Design review of a minibinder against a Cyanovirin-N domain-containing protein

The target is a Cyanovirin-N domain-containing protein from Pezizomycotina.

Target sequence: MYLPTLLLSTLTLLSTAHGCVKMTATISSGLSNTASLVIVDDGVKVCDGRINGCAGVISCSTSPRWHWAYIDMCKNSFDKGPRVQYQNDHGKWEWNGMSGSCNVMNCCGGNIPCTCRSCQYSLSAFC

Starting binder sequence: QSPEKKAVKNLKKALKKNGFKKLLGDEKKVKKAIKEDKEVKKYIDVFAKDMDEEILLHFVMLQIKELAQ

In silico complex, binder last:
Amino acid sequence: MYLPTLLLSTLTLLSTAHGCVKMTATISSGLSNTASLVIVDDGVKVCDGRINGCAGVISCSTSPRWHWAYIDMCKNSFDKGPRVQYQNDHGKWEWNGMSGSCNVMNCCGGNIPCTCRSCQYSLSAFC
Amino acid sequence: QSPEKKAVKNLKKALKKNGFKKLLGDEKKVKKAIKEDKEVKKYIDVFAKDMDEEILLHFVMLQIKELAQ
Repeated sequence: MYLPTLLLSTLTLLSTAHGCVKMTATISSGLSNTASLVIVDDGVKVCDGRINGCAGVISCSTSPRWHWAYIDMCKNSFDKGPRVQYQNDHGKWEWNGMSGSCNVMNCCGGNIPCTCRSCQYSLSAFC
Repeated sequence: QSPEKKAVKNLKKALKKNGFKKLLGDEKKVKKAIKEDKEVKKYIDVFAKDMDEEILLHFVMLQIKELAQ
């Protein structure tokens, strides 16, 4: 006599090839240059890194396979924002700029004029 | 372990074995060393289909930084 096994149907939703990608970047410029980039891919923070200089690769988590991101502010204006490349399990994309704004300040002190900028940028894709 | 994660692990091992940790933060020396070290170049070239030369250099510099931590 065959006893029916209760199957817990774990319905695994076959995801489409895309999810919502949200990026934020902070650019510091003046006496030294740094960049930080955070990528939230379908609600999961997959990249969170900082580089010295105006361009570099950001370390990313590797679930389920691997992710990497590249941020580049070396050739773009502050109005245009950084260039970003991002690769995940589904593909590789590039955005040549991000929306944002800058705080501009004198960071040398005294009567010596110099300009420092702290800029925040964001971009949403596939949302 | 994915093939990509294994490839990164193998690259890190090759960088460590060939003394690339001492080049931490020195982009010019890393760029020169990549061209001159045939063993390391072999592991770097795995990523060349995904990354252009500029990005690949920065990717290697990141791996060196992670080895130094």

All structures and binding changes described here are computed predictions, not experimental observations.

The first variant makes K5Q in the binder's helix 1, where Lys5 rests against target Thr62. The mutation is predicted to hurt binding badly. The variant has no reliable bound position, so there are no new contacts to explain the loss. The starting design remains the parent, the best design so far and the base for the next mutation.

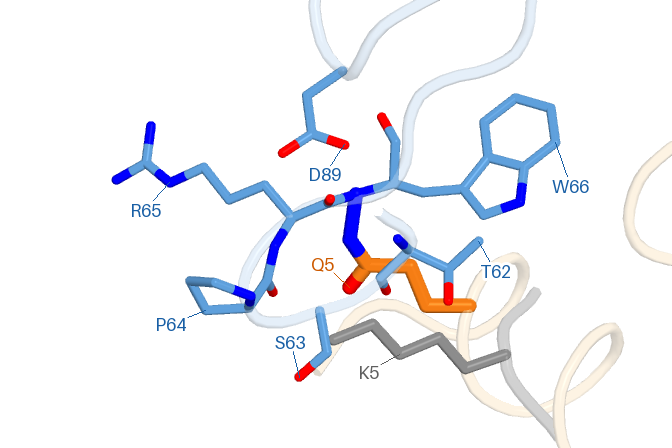
K5Q near target Thr62, Ser63 and Pro64, with the old side chain in gray, the new one in orange and target residues in blue. Only one of the repeated predictions is pictured each time, with dashes for its possible hydrogen bonds; the text counts only contacts that most of the models share.

H58F replaces a helix 4 histidine that lies against target Ala55, Gly56 and Tyr70. Once it is made, the binder is expected to grip far more loosely than the parent. No dependable complex emerges. Phenylalanine keeps a flat ring but lacks histidine's nitrogens, which suggests that an aromatic ring alone is not enough here.

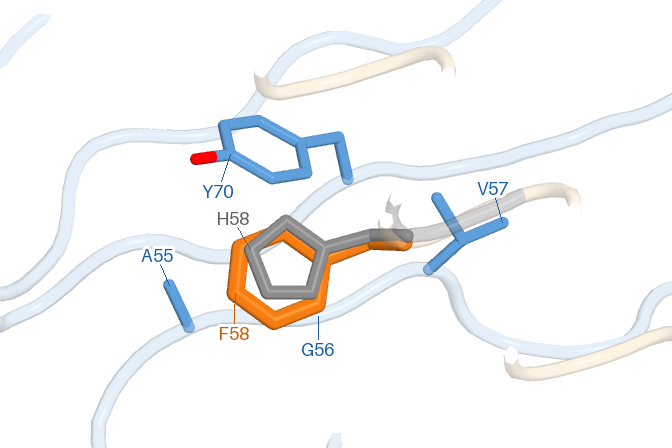
H58F overlaid on the parent's pose, beside target Ala55, Gly56, Val57 and Tyr70.

I44V trims a helix 3 isoleucine that has no lasting contact with the target. Following this mutation, the binder is predicted to bind much more strongly, and the variant becomes the parent. Val44 makes no steady contact either, but binder Asp50 gains a hydrogen bond to target Gln87. The effect is probably indirect, with the smaller side chain letting helix 3 settle differently.

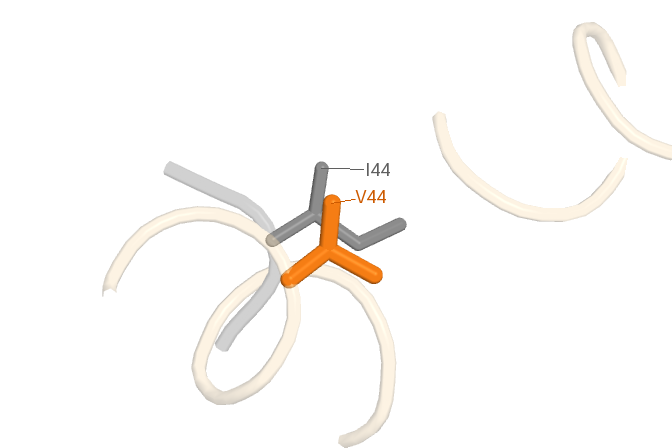
I44V, with no target residue close enough to be drawn.

V8L lengthens a helix 1 valine that does not consistently touch the target. It improves predicted binding and joins I44V in the parent. Leu8 reaches target Thr62, while binder Glu54 loses both its hydrogen bond to target Tyr70 and its closeness to the like-charged target Asp72. The added packing, perhaps with less repulsion, seems to outweigh the lost bond.

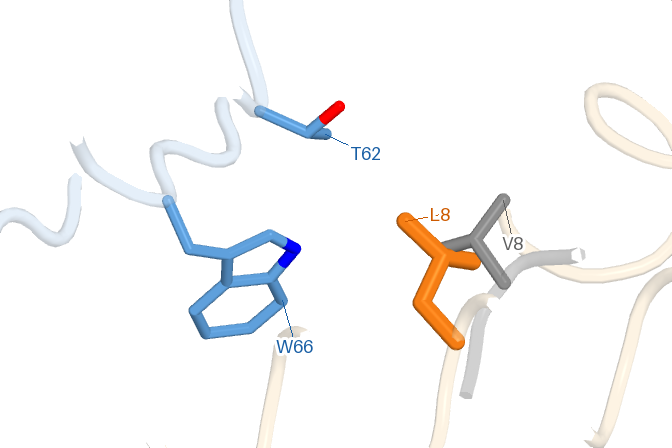
V8L beside target Thr62 and Trp66.

M51E changes a binder loop methionine that sits against target Trp66 and Trp68. In the prediction, it seems to hurt binding severely, and it is not kept. The binder cannot be placed with confidence. A likely reason is that methionine suits the broad tryptophan rings, whereas a carboxylate would give up water there with little in return.

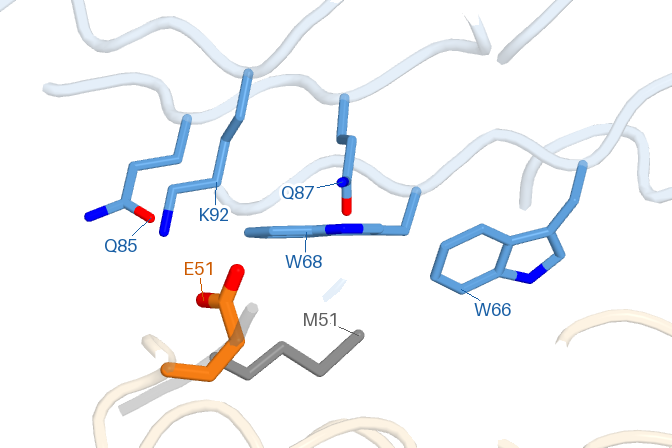
M51E overlaid on the parent's pose, near target Trp66 and Trp68.

K5Q is now made in the I44V/V8L parent, where Lys5 only grazes target Thr62 and Ser63. Evaluated here, it helps computed binding greatly, and the parent becomes K5Q/V8L/I44V. Gln5 hydrogen-bonds to the backbone of target Thr62 and Pro64, and binder Leu8 gains contact with target Trp66. The same mutation fared badly in the starting design, so the intervening changes may have positioned helix 1 where the amide can reach this target loop.

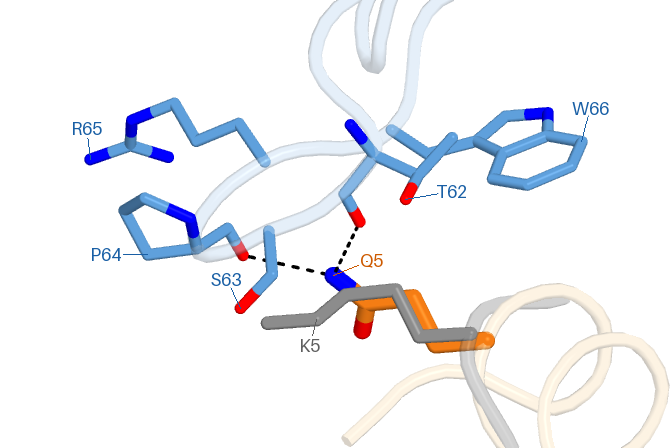
K5Q beside the target loop from Thr62 to Trp66.

I55W puts a tryptophan in helix 4, where Ile55 nestles against target Trp68 and Tyr70. With this change, the modelled grip is far looser than the parent's. There is no trustworthy bound arrangement to inspect, but the indole is plausibly too bulky for the space beside those rings.

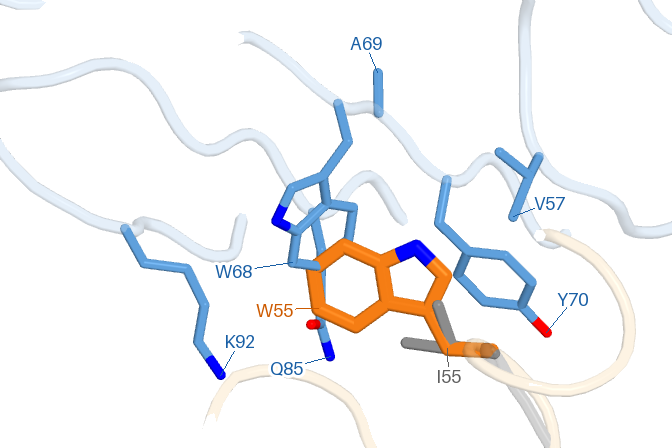
I55W overlaid on the parent's pose, near target Val57, Trp68 and Tyr70.

H58T alters the binder histidine that now touches target Gly56, Val57 and Tyr70. Afterward, the binder is predicted to bind much more weakly, and His58 stays. The variant's position on the target is uncertain. Threonine is polar but short, and probably cannot cover the strand surface that the ring does.

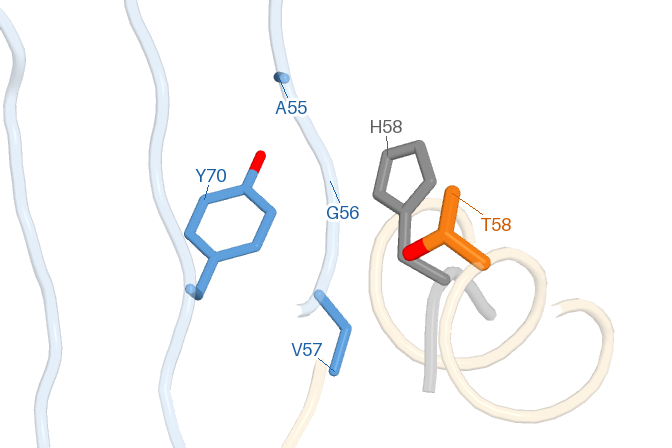
H58T beside target Gly56, Val57 and Tyr70.

I55M exchanges the binder's branched isoleucine, against target Trp68 and Tyr70, for a flexible chain. It sharply weakens predicted binding. Met55 still touches both rings and reaches target Gln85, but the binder shifts, and its Asp50 and Leu62 lose their packing against target Gln87 and Val57, respectively. Shape appears to matter here as well as hydrophobicity.

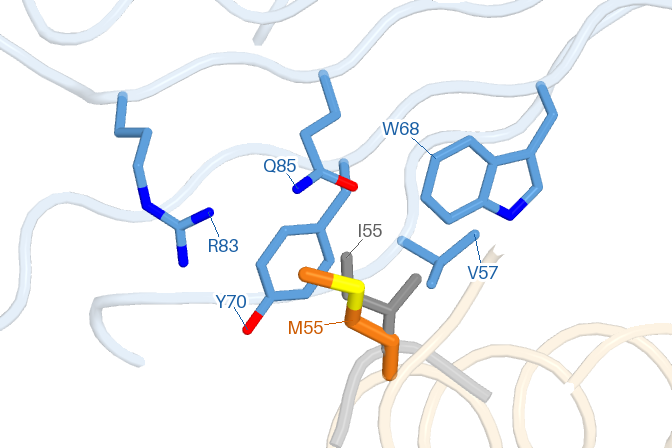
I55M among target Trp68, Tyr70 and Gln85.

E4V removes the charge from a helix 1 glutamate that leans on target Trp66. It seems to make little difference to predicted binding, so the parent keeps Glu4. Val4 touches the same tryptophan, suggesting that this contact does not depend on the carboxylate.

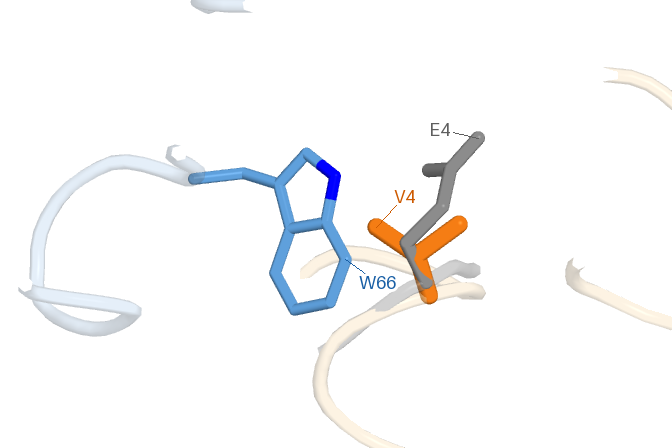
E4V beside target Trp66.

E4F gives that same binder position, next to target Trp66, an aromatic ring. The mutation is computed to do considerable harm to binding. Phe4 contacts target Trp66 and Trp68, but the binder moves. Its Gln5 loses the backbone hydrogen bonds to target Thr62 and Pro64, and its Leu8 leaves Thr62. Accommodating the ring apparently pulls helix 1 away from more useful contacts.

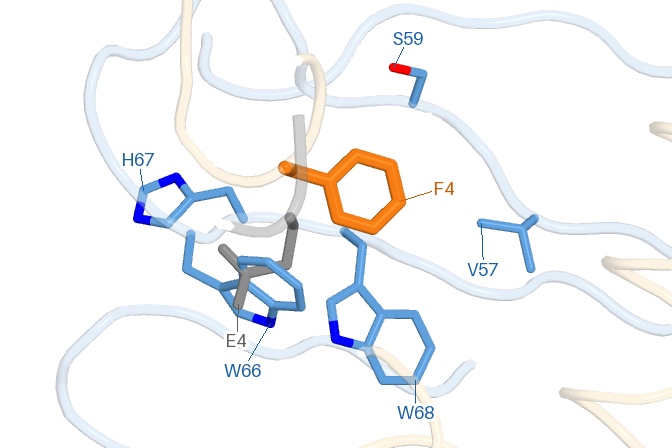
E4F near target Trp66 and Trp68, with the parent overlaid on the variant's pose.

H58W enlarges the binder ring that lies over target Gly56, Val57 and Tyr70. The resulting binder is expected to hold the target far less tightly than the parent does. No convincing complex is found. Tryptophan retains a ring NH, but its bulk may keep helix 4 from lying close to the target strands.

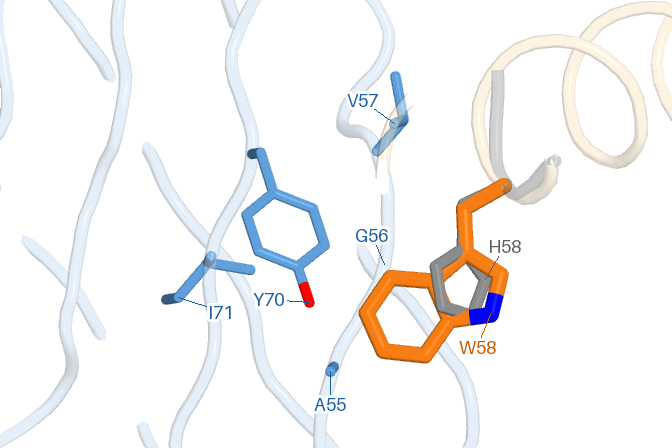
H58W overlaid on the parent's pose, beside target Gly56, Val57 and Tyr70.

I55Q places an amide where binder Ile55 meets target Trp68 and Tyr70. Following the swap, modelled binding is much weaker. The binder docks differently, with Gln55 against target Leu31. A polar, unbranched side chain presumably fits the original aromatic patch poorly.

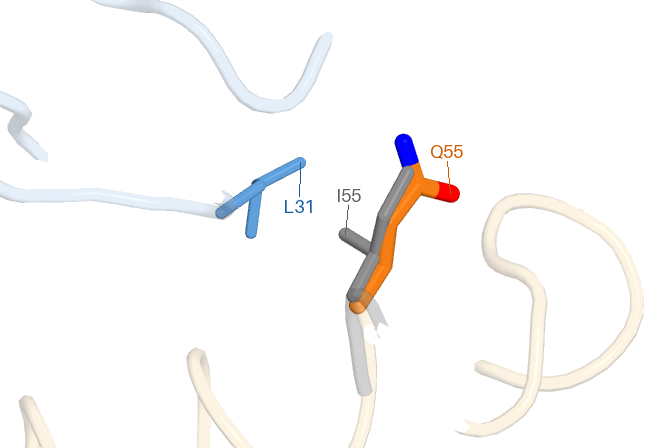
I55Q beside target Leu31, with the parent overlaid on the variant's pose.

E4A cuts binder Glu4, in contact with target Trp66, down to a methyl group. It has essentially no effect on predicted binding, and the parent is unchanged. Ala4 still touches Trp66. Taken with the valine and phenylalanine variants, this suggests that the position needs little side chain and has limited room.

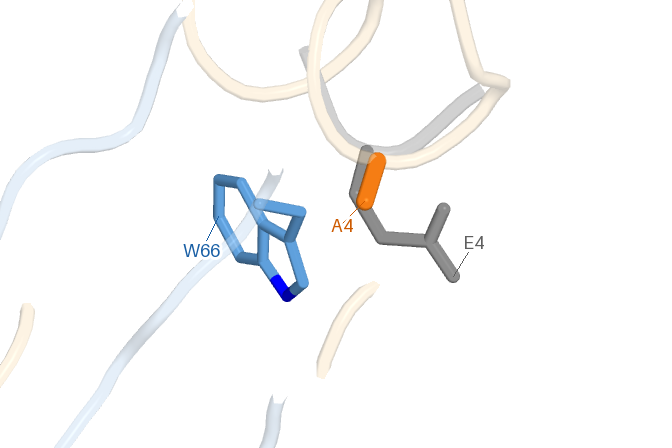
E4A beside target Trp66.

D50E extends a helix 3 aspartate that packs against and hydrogen-bonds to target Gln87, and also forms a backbone hydrogen bond with target Lys92. The mutation appears to hurt predicted binding. Glu50 keeps the packing and the backbone bond, but hydrogen-bonds to target Trp66 instead of Gln87. The extra methylene likely carries the carboxylate past its better partner.

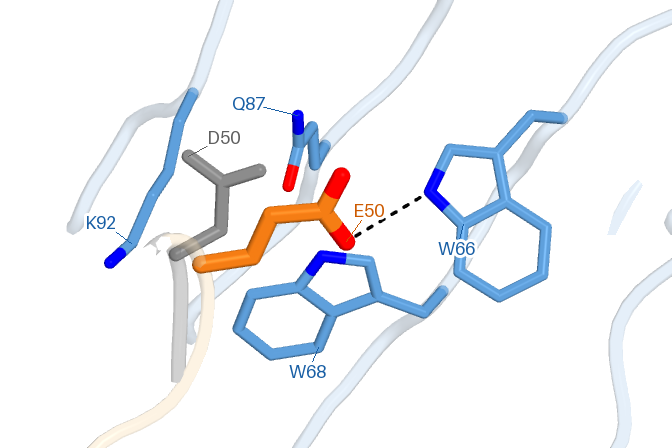
D50E among target Trp66, Gln87 and Lys92.

M51E is made in the current parent, whose loop Met51 contacts target Trp68. On evaluation, predicted binding suffers heavily. The binder adopts a different placement, with Glu51 against target Ile112. As in the earlier background, a negative charge seems ill-suited to the tryptophan surface.

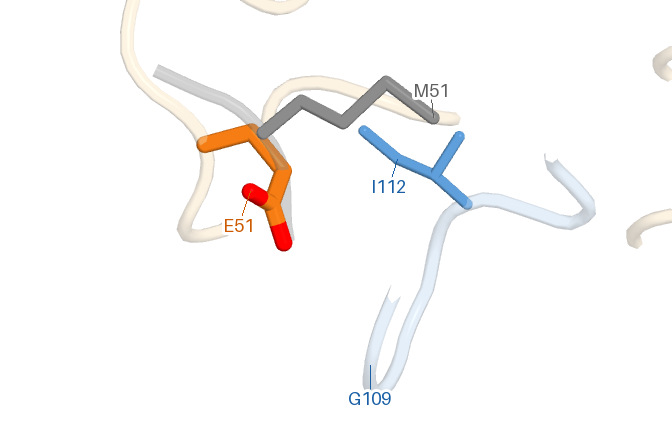
M51E near target Gly109 and Ile112, with the parent overlaid on the variant's pose.

The best design overall is K5Q/V8L/I44V. Its interface is modelled with confidence, and it is predicted to bind far better than the starting design.

Final binder sequence: QSPEQKALKNLKKALKKNGFKKLLGDEKKVKKAIKEDKEVKKYVDVFAKDMDEEILLHFVMLQIKELAQ

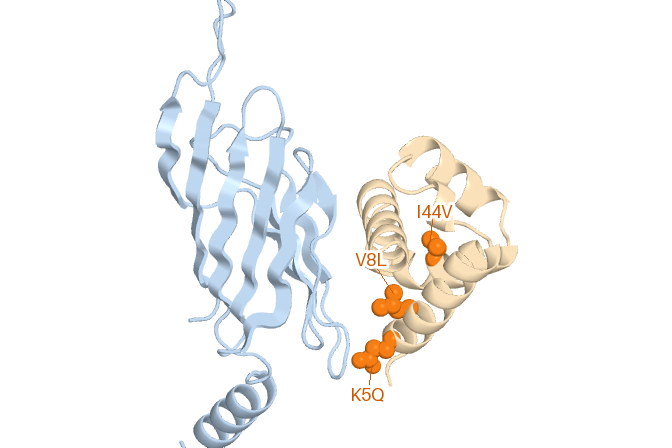
The final complex, with the target in pale blue, the binder in pale orange and the side chains changed by K5Q/V8L/I44V as orange spheres.

The predictions favor a binder that covers target Val57, Trp66, Trp68 and Tyr70 with closely fitting, mostly nonpolar side chains. On the binder, that means an uncharged, flexible Met51 against Trp68, a branched Ile55 against Trp68 and Tyr70, and the compact polar ring of His58 over Gly56, Val57 and Tyr70. Binder Phe47, Phe59 and Leu62 complete this surface, and Glu66 hydrogen-bonds to target Ser59, though none of these was varied.

Around that core, they favor binder Asp50 paired with target Gln87 and Lys92, binder Leu8 against target Thr62 and Trp66, and the smaller Val44 away from the contact surface. Binder Gln5 suits the backbone of the target loop, but its benefit appears only in the parent carrying Leu8 and Val44, so a rejected mutation can be worth retesting after other changes. Binder position 4 accepts glutamate, valine or alanine.

The predictions argue against a large ring at binder position 4, a longer acid at 50, a negative charge at 51, and changes of size, shape or polarity at 55 and 58. They also disfavor gaining a local contact at the cost of shifting the binder off the contacts it already has.